A tryptophan, in a loop beside a phenylalanine and several basic residues, marks this site on the target, a putative bacterial PIN family toxin from a toxin-antitoxin system. All structures and outcomes here are computed predictions, untested by experiment.

Target sequence: MRVLLDSNVFVSAVLLGRNCEEILSLARAGVLQLLSSEGILSEVERVMRRKFRWSQAEAGQLVEELRSLCTLVECDPCGVEFLPDPDDAKVLACAVAGKVDVIVTGDRKHLLPLGRFRGVPIISPAEFLDRLG

Starting nanobody, numbered sequentially along its chain: ELQLVESGGGLVQAGGSLTVSCAASGFTVSSYPMGWSRQAPGKERELVAYIDSDGYTEYEDTVKGRFTISRDNAKNTLYLQMNSLKPEDTAMYYCARQDSTTLRFAYWGQGTQVTVSG

A model of the two together, with the target as the first chain:
């Protein structure tokens, strides 16, 4: 199963653990394949540095660990220009380029209300884990 | 022994205000980054407010301008003042402290329920 995680799922896994961390554990165990992009991982770095005041070294080490966990996809945000948030556009562009089976996000404002994008379901971490189990 | 005990939750009408409190023991609230998280049934736990040891604050976008995190060092207590409450703010609210080594919010209270009707 090819899974794309919104940047907020990575941030939640690192800061809060719980469902988002369990998804990363399943990826480490080879149960699922995480697809991502440099754009998504750069957003994780930016959030940790700017919102949570992590050092450059701490945020850099985290991103290197996430990069090693993921299969990286080169994506073109062209075709998602209707989105006001460029970070949402990066997620959807990566999902299309990576031909992912599911998008997992905690974003209730923009991504979850879409429900689906070009045939790919957009669901919460809790719903994702419930479908696996 | 480290403990976090939340209180002050309850039922409030939409548009109303409520303050929840977190009494800490076993550490000094001003010495560590702390936060408030919330979790509604069937939803993810989310960090809604953050305060570091320097007093820097950060908020989740949907609560900016409505919620205020603060602390009283004399009482060793963390607060979350919630204004202009909406039904979607209904959740169990948890106080949390960051771990110095992992930088994760690793220490949690039992939570206090906030229910917004109307």
């Amino acid at each position: 199963m090819r899974v794309l995680l919104d940047s907020n799922v990575f941030v939640s896994a690192v800061l809060l653990g719980r469902n988002c961390e369990e998804i990363l554990s399943l990826a480490r165990a080879g149960v699922l394949q995480l697809l991502s992009s440099e754009g998504i991982l750069s957003e994780v770095e930016r959030v940790m540095r700017r919102k949570f005041r992590w050092s450059q070294a701490e945020a850099g080490q985290l991103v290197e660990e996430l990069r090693s966990l993921c299969t990286l996809v080169e994506c073109d945000p062209c075709g998602v220009e209707f989105l006001p948030d460029p970070d949402d556009a990066k997620v959807l562009a990566c999902a299309v380029a990576g031909k992912v089976d599911v998008i997992v996000t905690g974003d209730r404002k923009h991504l979850l209300p879409l429900g689906r994008f070009r045939g790919v379901p957009i669901i919460s971490p809790a719903e994702f884990l419930d479908r696996l189990g | 022994e480290l403990q976090l005990v939340e209180s002050g939750g309850g039922l409030v009408q939409a548009g109303g205000s409520l303050t929840v409190s977190c009494a800490a023991s076993g550490f000094t609230v001003s010495s560590y980054p702390m936060g408030w998280s919330r979790q509604a049934p069937g939803k993810e736990r989310e960090l809604v407010a953050y305060i570091d040891s320097d007093g820097y604050t950060e908020y989740e976008d949907t609560v900016k301008g409505r919620f205020t995190i603060s602390r009283d060092n004399a009482k060793n207590t963390l607060y979350l003042q919630m204004n202009s409450l909406k039904p979607e703010d209904t959740a169990m609210y948890y106080c949390a402290r960051q771990d110095s080594t992992t930088l994760r919010f690793a220490y949690w209270g039992q939570g206090t329920q906030v229910t917004v009707s109307g």

Initially, the binder's CDR2 loop meets target residues Arg50 to Arg53, while CDR3 reaches the target's Trp54 and Ala13 to Leu16. Framework residues add further contacts.

## Variant 1

Pro33Ala/Tyr50Phe/Glu58Asp ranks higher than the starting design and is carried forward. Binder Phe50 still rests against target Phe52, and position 33 has no steady contact before or after. The shorter Asp58 gains a salt bridge to target Lys51, which may explain the improvement, although binder Asp54 loses its bridge to target Arg53 and no change is tested alone.

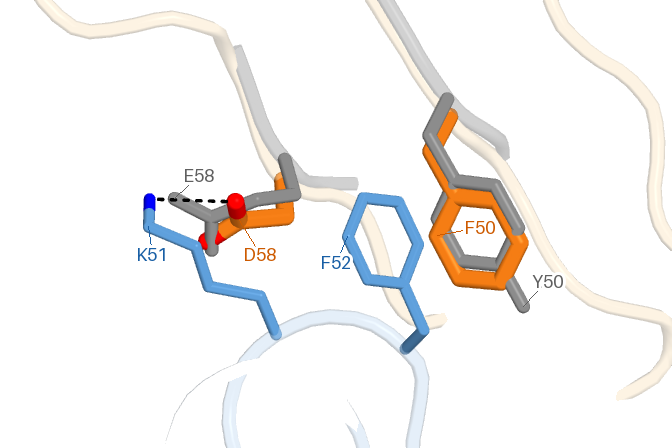
Tyr50Phe/Glu58Asp beside target Lys51 and Phe52, with old side chains gray, new ones orange and target residues blue. The close-ups each come from a single predicted structure, whose polar contacts are dashed; the text follows the consensus of the predictions, so the two can differ.

## Variant 2

Leu103Ile/Arg104Leu ranks far lower than the best design so far, and cannot be placed reliably on the target. Binder Arg104 normally hydrogen-bonds to the backbone of target Ala13 and Val14 and pairs with target Glu21. A leucine side chain can do neither.

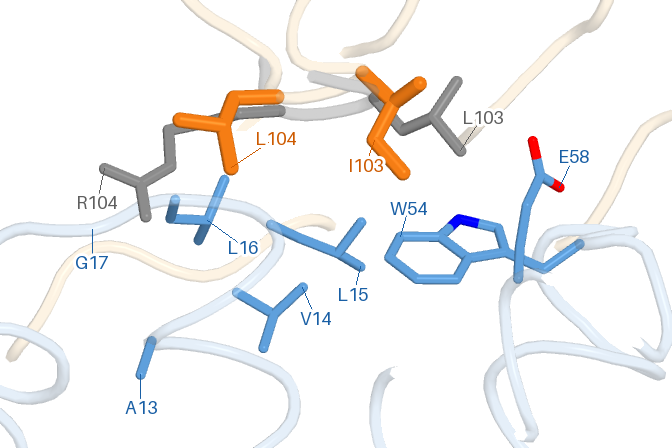
Leu103Ile/Arg104Leu overlaid on the earlier pose, near target Ala13, Val14 and Trp54.

## Variant 3

Asp52Gly/Tyr56Gln/Asp58Gln is predicted to be severely damaging. No dependable pose emerges, plausibly because the binder gives up the acids that pair with target Arg53 and Lys51, along with the ring lying against Arg53.

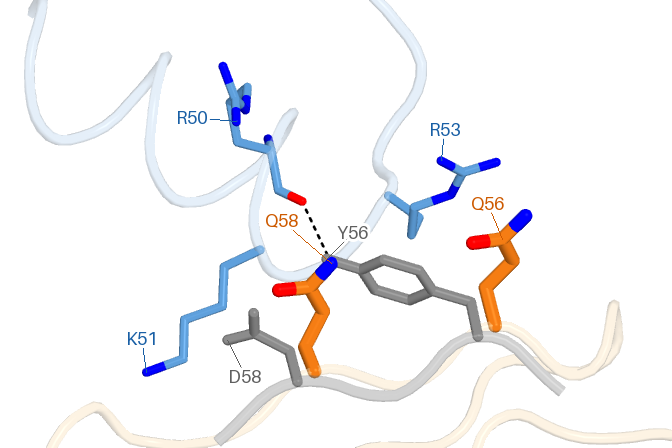
Tyr56Gln/Asp58Gln near target Arg50, Lys51 and Arg53.

## Variant 4

Tyr56Pro/Arg104Gln greatly underperforms in silico. Binder Pro56 still touches target Arg53 but loses the hydrogen bond to the target's Arg50 backbone. Neutral Gln104 keeps the bond to target Val14 while losing target Ala13 and Glu21. The salt bridge to target Lys51 also disappears, suggesting a broadly weakened polar network.

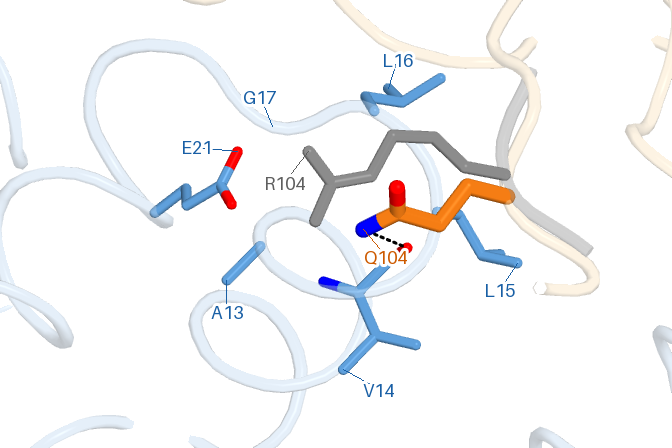
Arg104Gln beside target Ala13, Val14 and Glu21.

## Variant 5

The predicted effect of Asp58Tyr/Leu103Phe/Phe105Arg is strongly negative, and the pose is uncertain. Binder Phe105 normally lies against target Leu15 and Leu16, a nonpolar surface that probably suits a charged arginine poorly.

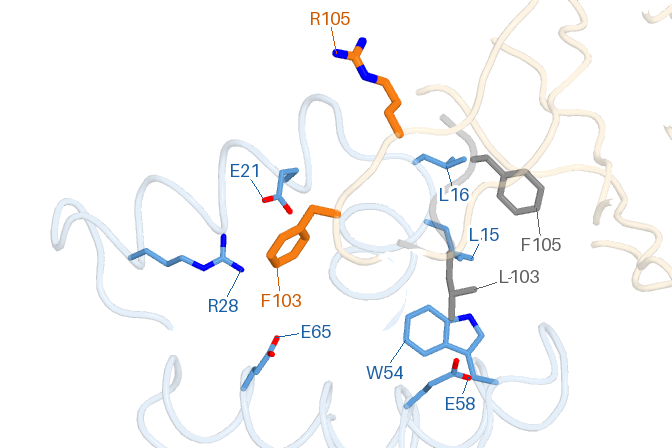
Leu103Phe/Phe105Arg superimposed on the earlier pose, near target Leu15, Leu16 and Trp54.

## Variant 6

Asp58Tyr/Leu103Val ranks much worse. Binder Tyr58 touches target Lys51 and Phe52 but forms no salt bridge, and the shorter Val103 keeps target Trp54 while losing target Glu58. The added aromatic contact apparently fails to compensate.

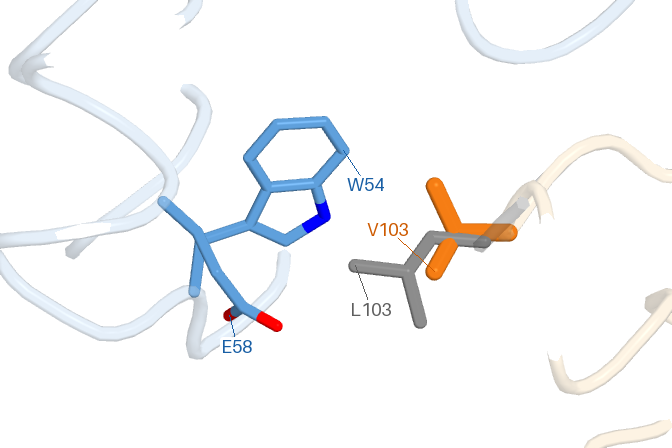
Leu103Val beside target Trp54 and Glu58.

## Variant 7

Asp52Trp/Tyr59Thr/Phe105Asp also ranks far lower, with no reliable placement. Binder Tyr59 only grazes target Lys51, so likelier causes are removing the acid paired with target Arg53 and putting a charge where the target presents leucines.

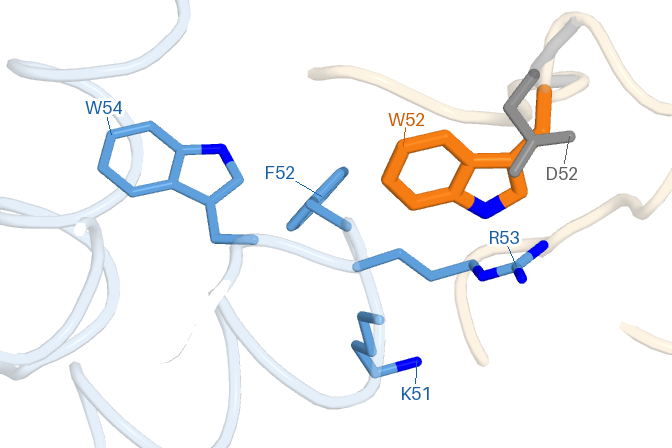
Asp52Trp overlaid on the earlier pose, beside target Lys51 to Trp54.

## Variant 8

For Phe50Ile/Phe105Met, the predicted effect is large and negative. Binder Ile50 still meets target Phe52. Met105 keeps the backbone hydrogen bond to target Leu15 and contact with target Leu16, but no longer nestles against Leu15, while binder Leu47 now touches both leucines. These modest differences do not explain so large a fall.

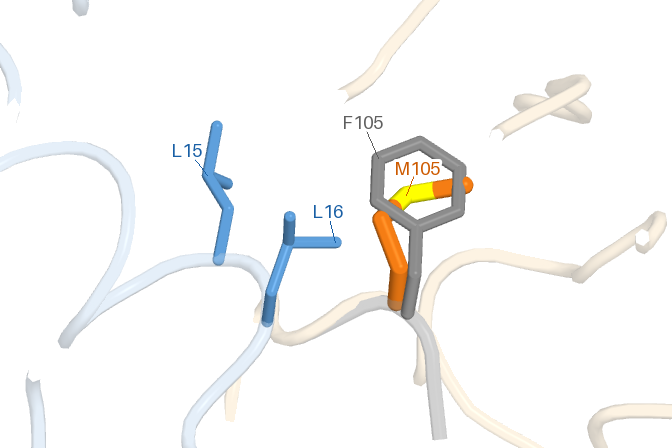
Phe105Met against target Leu15 and Leu16.

## Variant 9

Asp52Asn/Leu103Phe/Arg104Lys underperforms heavily in silico, leaving the pose unresolved. Binder Asn52 lacks the charge to pair with target Arg53. Lys104 stays positive, but its single amine may not reproduce arginine's spread of hydrogen bonds.

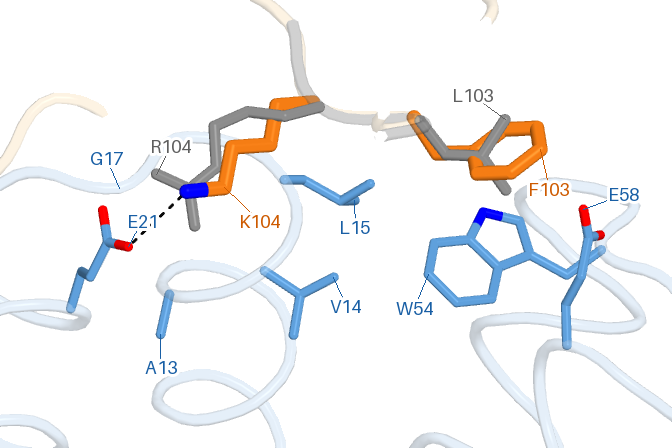
Leu103Phe/Arg104Lys near target Val14, Glu21 and Trp54.

## Variant 10

Tyr56Trp/Asp58Trp/Arg104Gln is predicted to be highly damaging. Its contacts cannot be assigned, but it removes the charged partners of target Lys51 and Glu21, and the bulky indoles may crowd the target's basic loop.

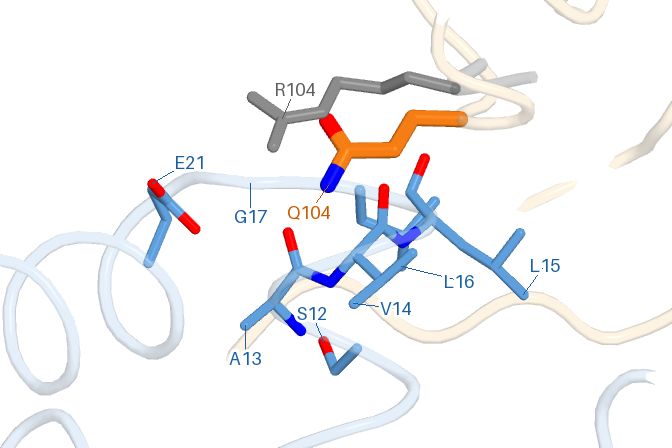
Arg104Gln laid onto the earlier pose, near target Ala13, Val14 and Glu21.

## Variant 11

Asp54Phe/Arg104Met/Phe105Val ranks far worse and yields no trustworthy pose. Binder Asp54 hardly reaches target Arg53, so the CDR3 changes seem likelier causes: methionine lacks arginine's polar group, and valine offers the target's leucines less surface.

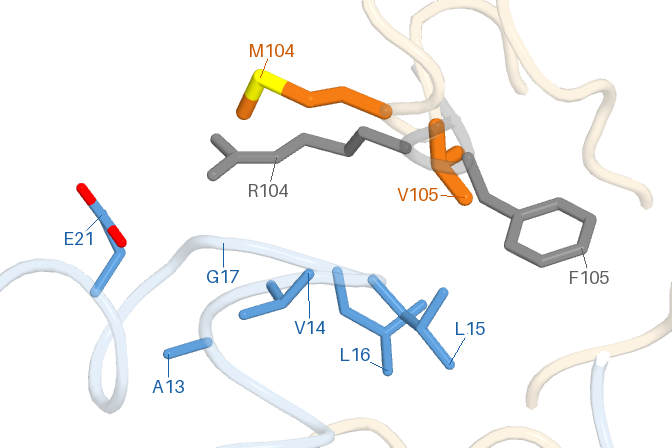
Arg104Met/Phe105Val overlaid on the earlier pose, near target Leu15, Leu16 and Glu21.

## Variant 12

With Asp54Asn/Gln98Met/Arg104His, the design ranks much lower and its placement is unclear. Binder Asp54 and Gln98 only brush the target. Suspicion therefore falls on His104, shorter than arginine and usually neutral.

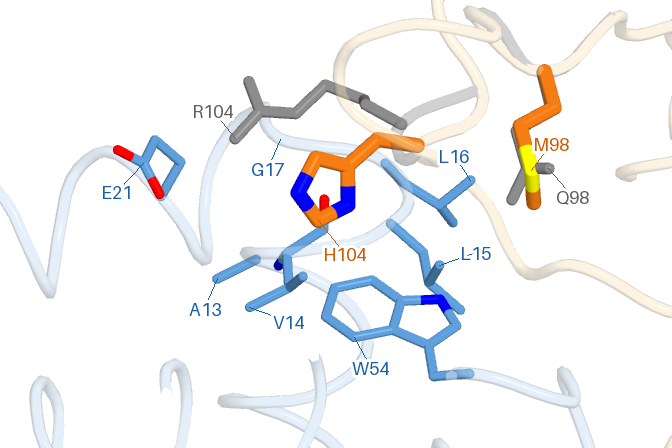
Gln98Met/Arg104His superimposed on the earlier pose, near target Val14, Glu21 and Trp54.

## Variant 13

Asp52Trp/Tyr59Gln/Phe105Leu has a strongly negative predicted effect, again without a dependable pose. Unlike variant 7, it keeps binder position 105 nonpolar. Both remove that position's ring and the acid facing target Arg53, and either loss could matter.

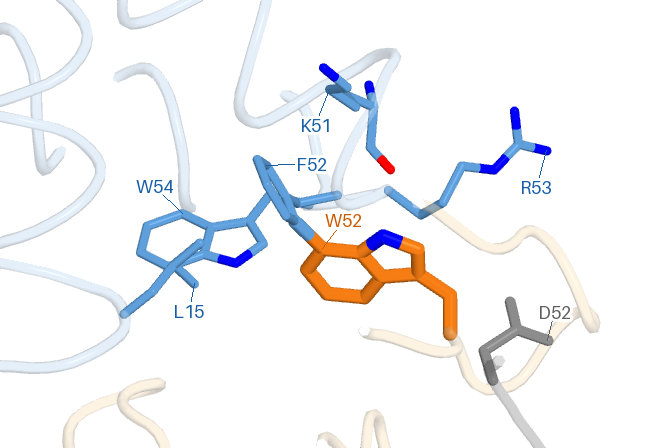
Asp52Trp beside target Phe52, Arg53 and Trp54.

## Variant 14

Leu103Tyr/Phe105Ile underperforms by a wide margin in silico. The pose is uncertain, but shape may be responsible: tyrosine adds bulk where binder Leu103 meets target Trp54 and Glu58, and a branched chain replaces the flat ring beside the target's leucines.

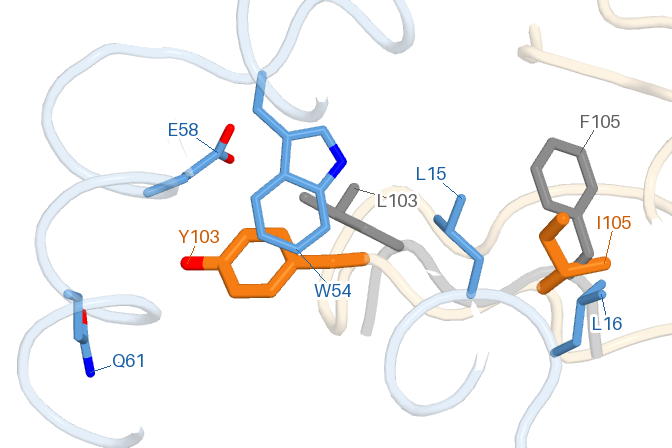
Leu103Tyr/Phe105Ile near target Leu15, Leu16, Trp54 and Glu58.

## Variant 15

Asp58Trp/Arg104Tyr/Phe105Trp ranks far lower, with no reliable arrangement. The salt-bridge partners of target Lys51 and Glu21 are gone, and the large rings may be hard to accommodate together.

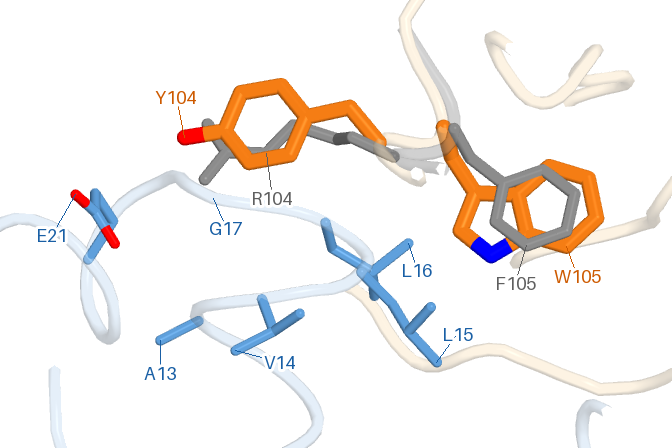
Arg104Tyr/Phe105Trp laid onto the earlier pose, near target Val14, Leu15, Leu16 and Glu21.

## Variant 16

Asp58Leu/Leu103Val is predicted to be very damaging, and its pose is unresolved. Like variant 6, it removes the acid facing target Lys51 while shortening binder residue 103, so the two effects remain entangled.

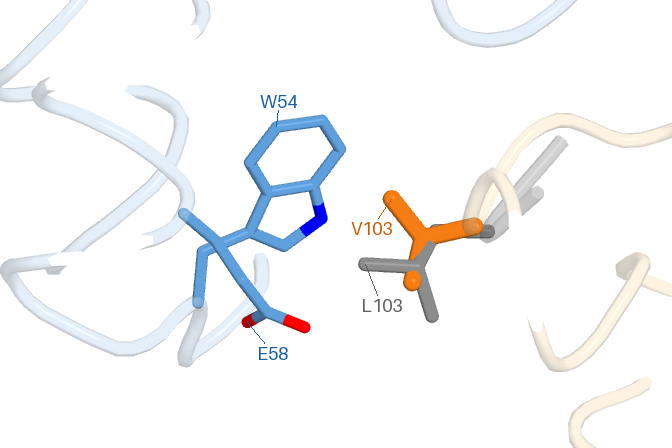
Leu103Val near target Trp54 and Glu58.

## Variant 17

Phe50Tyr/Arg104Phe far outperforms the best design so far in silico, and both changes are kept. Binder Phe104 trades arginine's hydrogen bonds and salt bridge for nonpolar contact with target Ala13, Val14, Leu24 and Leu62. The restored Tyr50 stays against target Phe52 and hydrogen-bonds to target Trp54, a bond absent from the starting design.

The pose shifts as well. Binder Arg45 and Leu47 gain contact with target Leu16, while binder Glu44 loses its hydrogen bonds to target Asn19 and Ala126.

Burying a ring in the hydrophobic patch plausibly outweighs these polar losses, but neither change is isolated. Leucine, methionine and tyrosine at 104 all appear in much poorer variants, so the gain may depend on phenylalanine's particular fit, on Tyr50, or on leaving binder Leu103 and Phe105 intact.

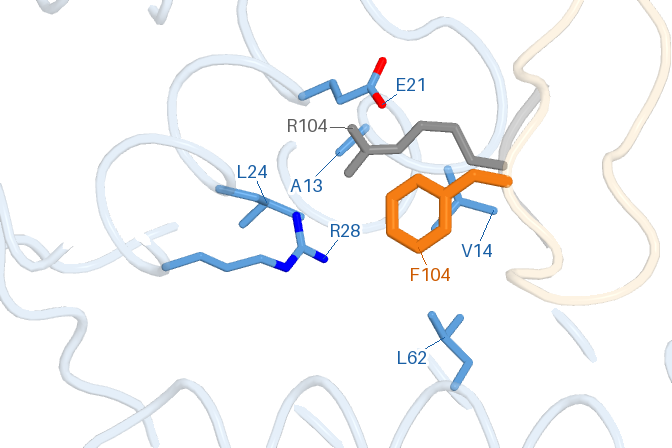
Arg104Phe near target Ala13, Val14, Leu24 and Leu62, with the old binder laid onto the new pose.

## The resulting design

Variant 17 is the overall best, ranking far higher than the start with a confidently predicted interface. Its net changes are Pro33Ala/Glu58Asp/Arg104Phe.

Final sequence: ELQLVESGGGLVQAGGSLTVSCAASGFTVSSYAMGWSRQAPGKERELVAYIDSDGYTDYEDTVKGRFTISRDNAKNTLYLQMNSLKPEDTAMYYCARQDSTTLFFAYWGQGTQVTVSG

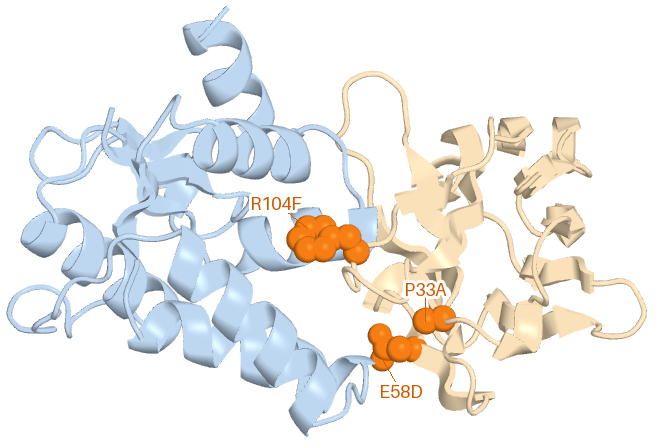
The whole final complex, with the target pale blue, the binder pale orange and side chains differing from the start as orange spheres.

The predictions favor a hydrophobic run in the binder's CDR3: Leu103 against target Trp54, Glu58 and Gln61, Phe104 in the patch around target Val14 and Leu24, and Phe105 against target Leu15, with a backbone hydrogen bond to target Val14. Framework Arg45, Leu47 and Trp108 gather around target Leu16.

In CDR2, they favor rings that can also hydrogen-bond, plus a short acid: Tyr50 at target Phe52 and Trp54, Tyr56 along target Lys51 to Arg53, and Asp58 paired with target Lys51.

They disfavor variants that remove the binder's acids at 52 or 58, replace Tyr56, Leu103 or Phe105, or exchange Arg104 for another polar residue. Because every change comes in combination, these preferences are inferences about individual positions, and hydrophobicity alone does not appear to be enough.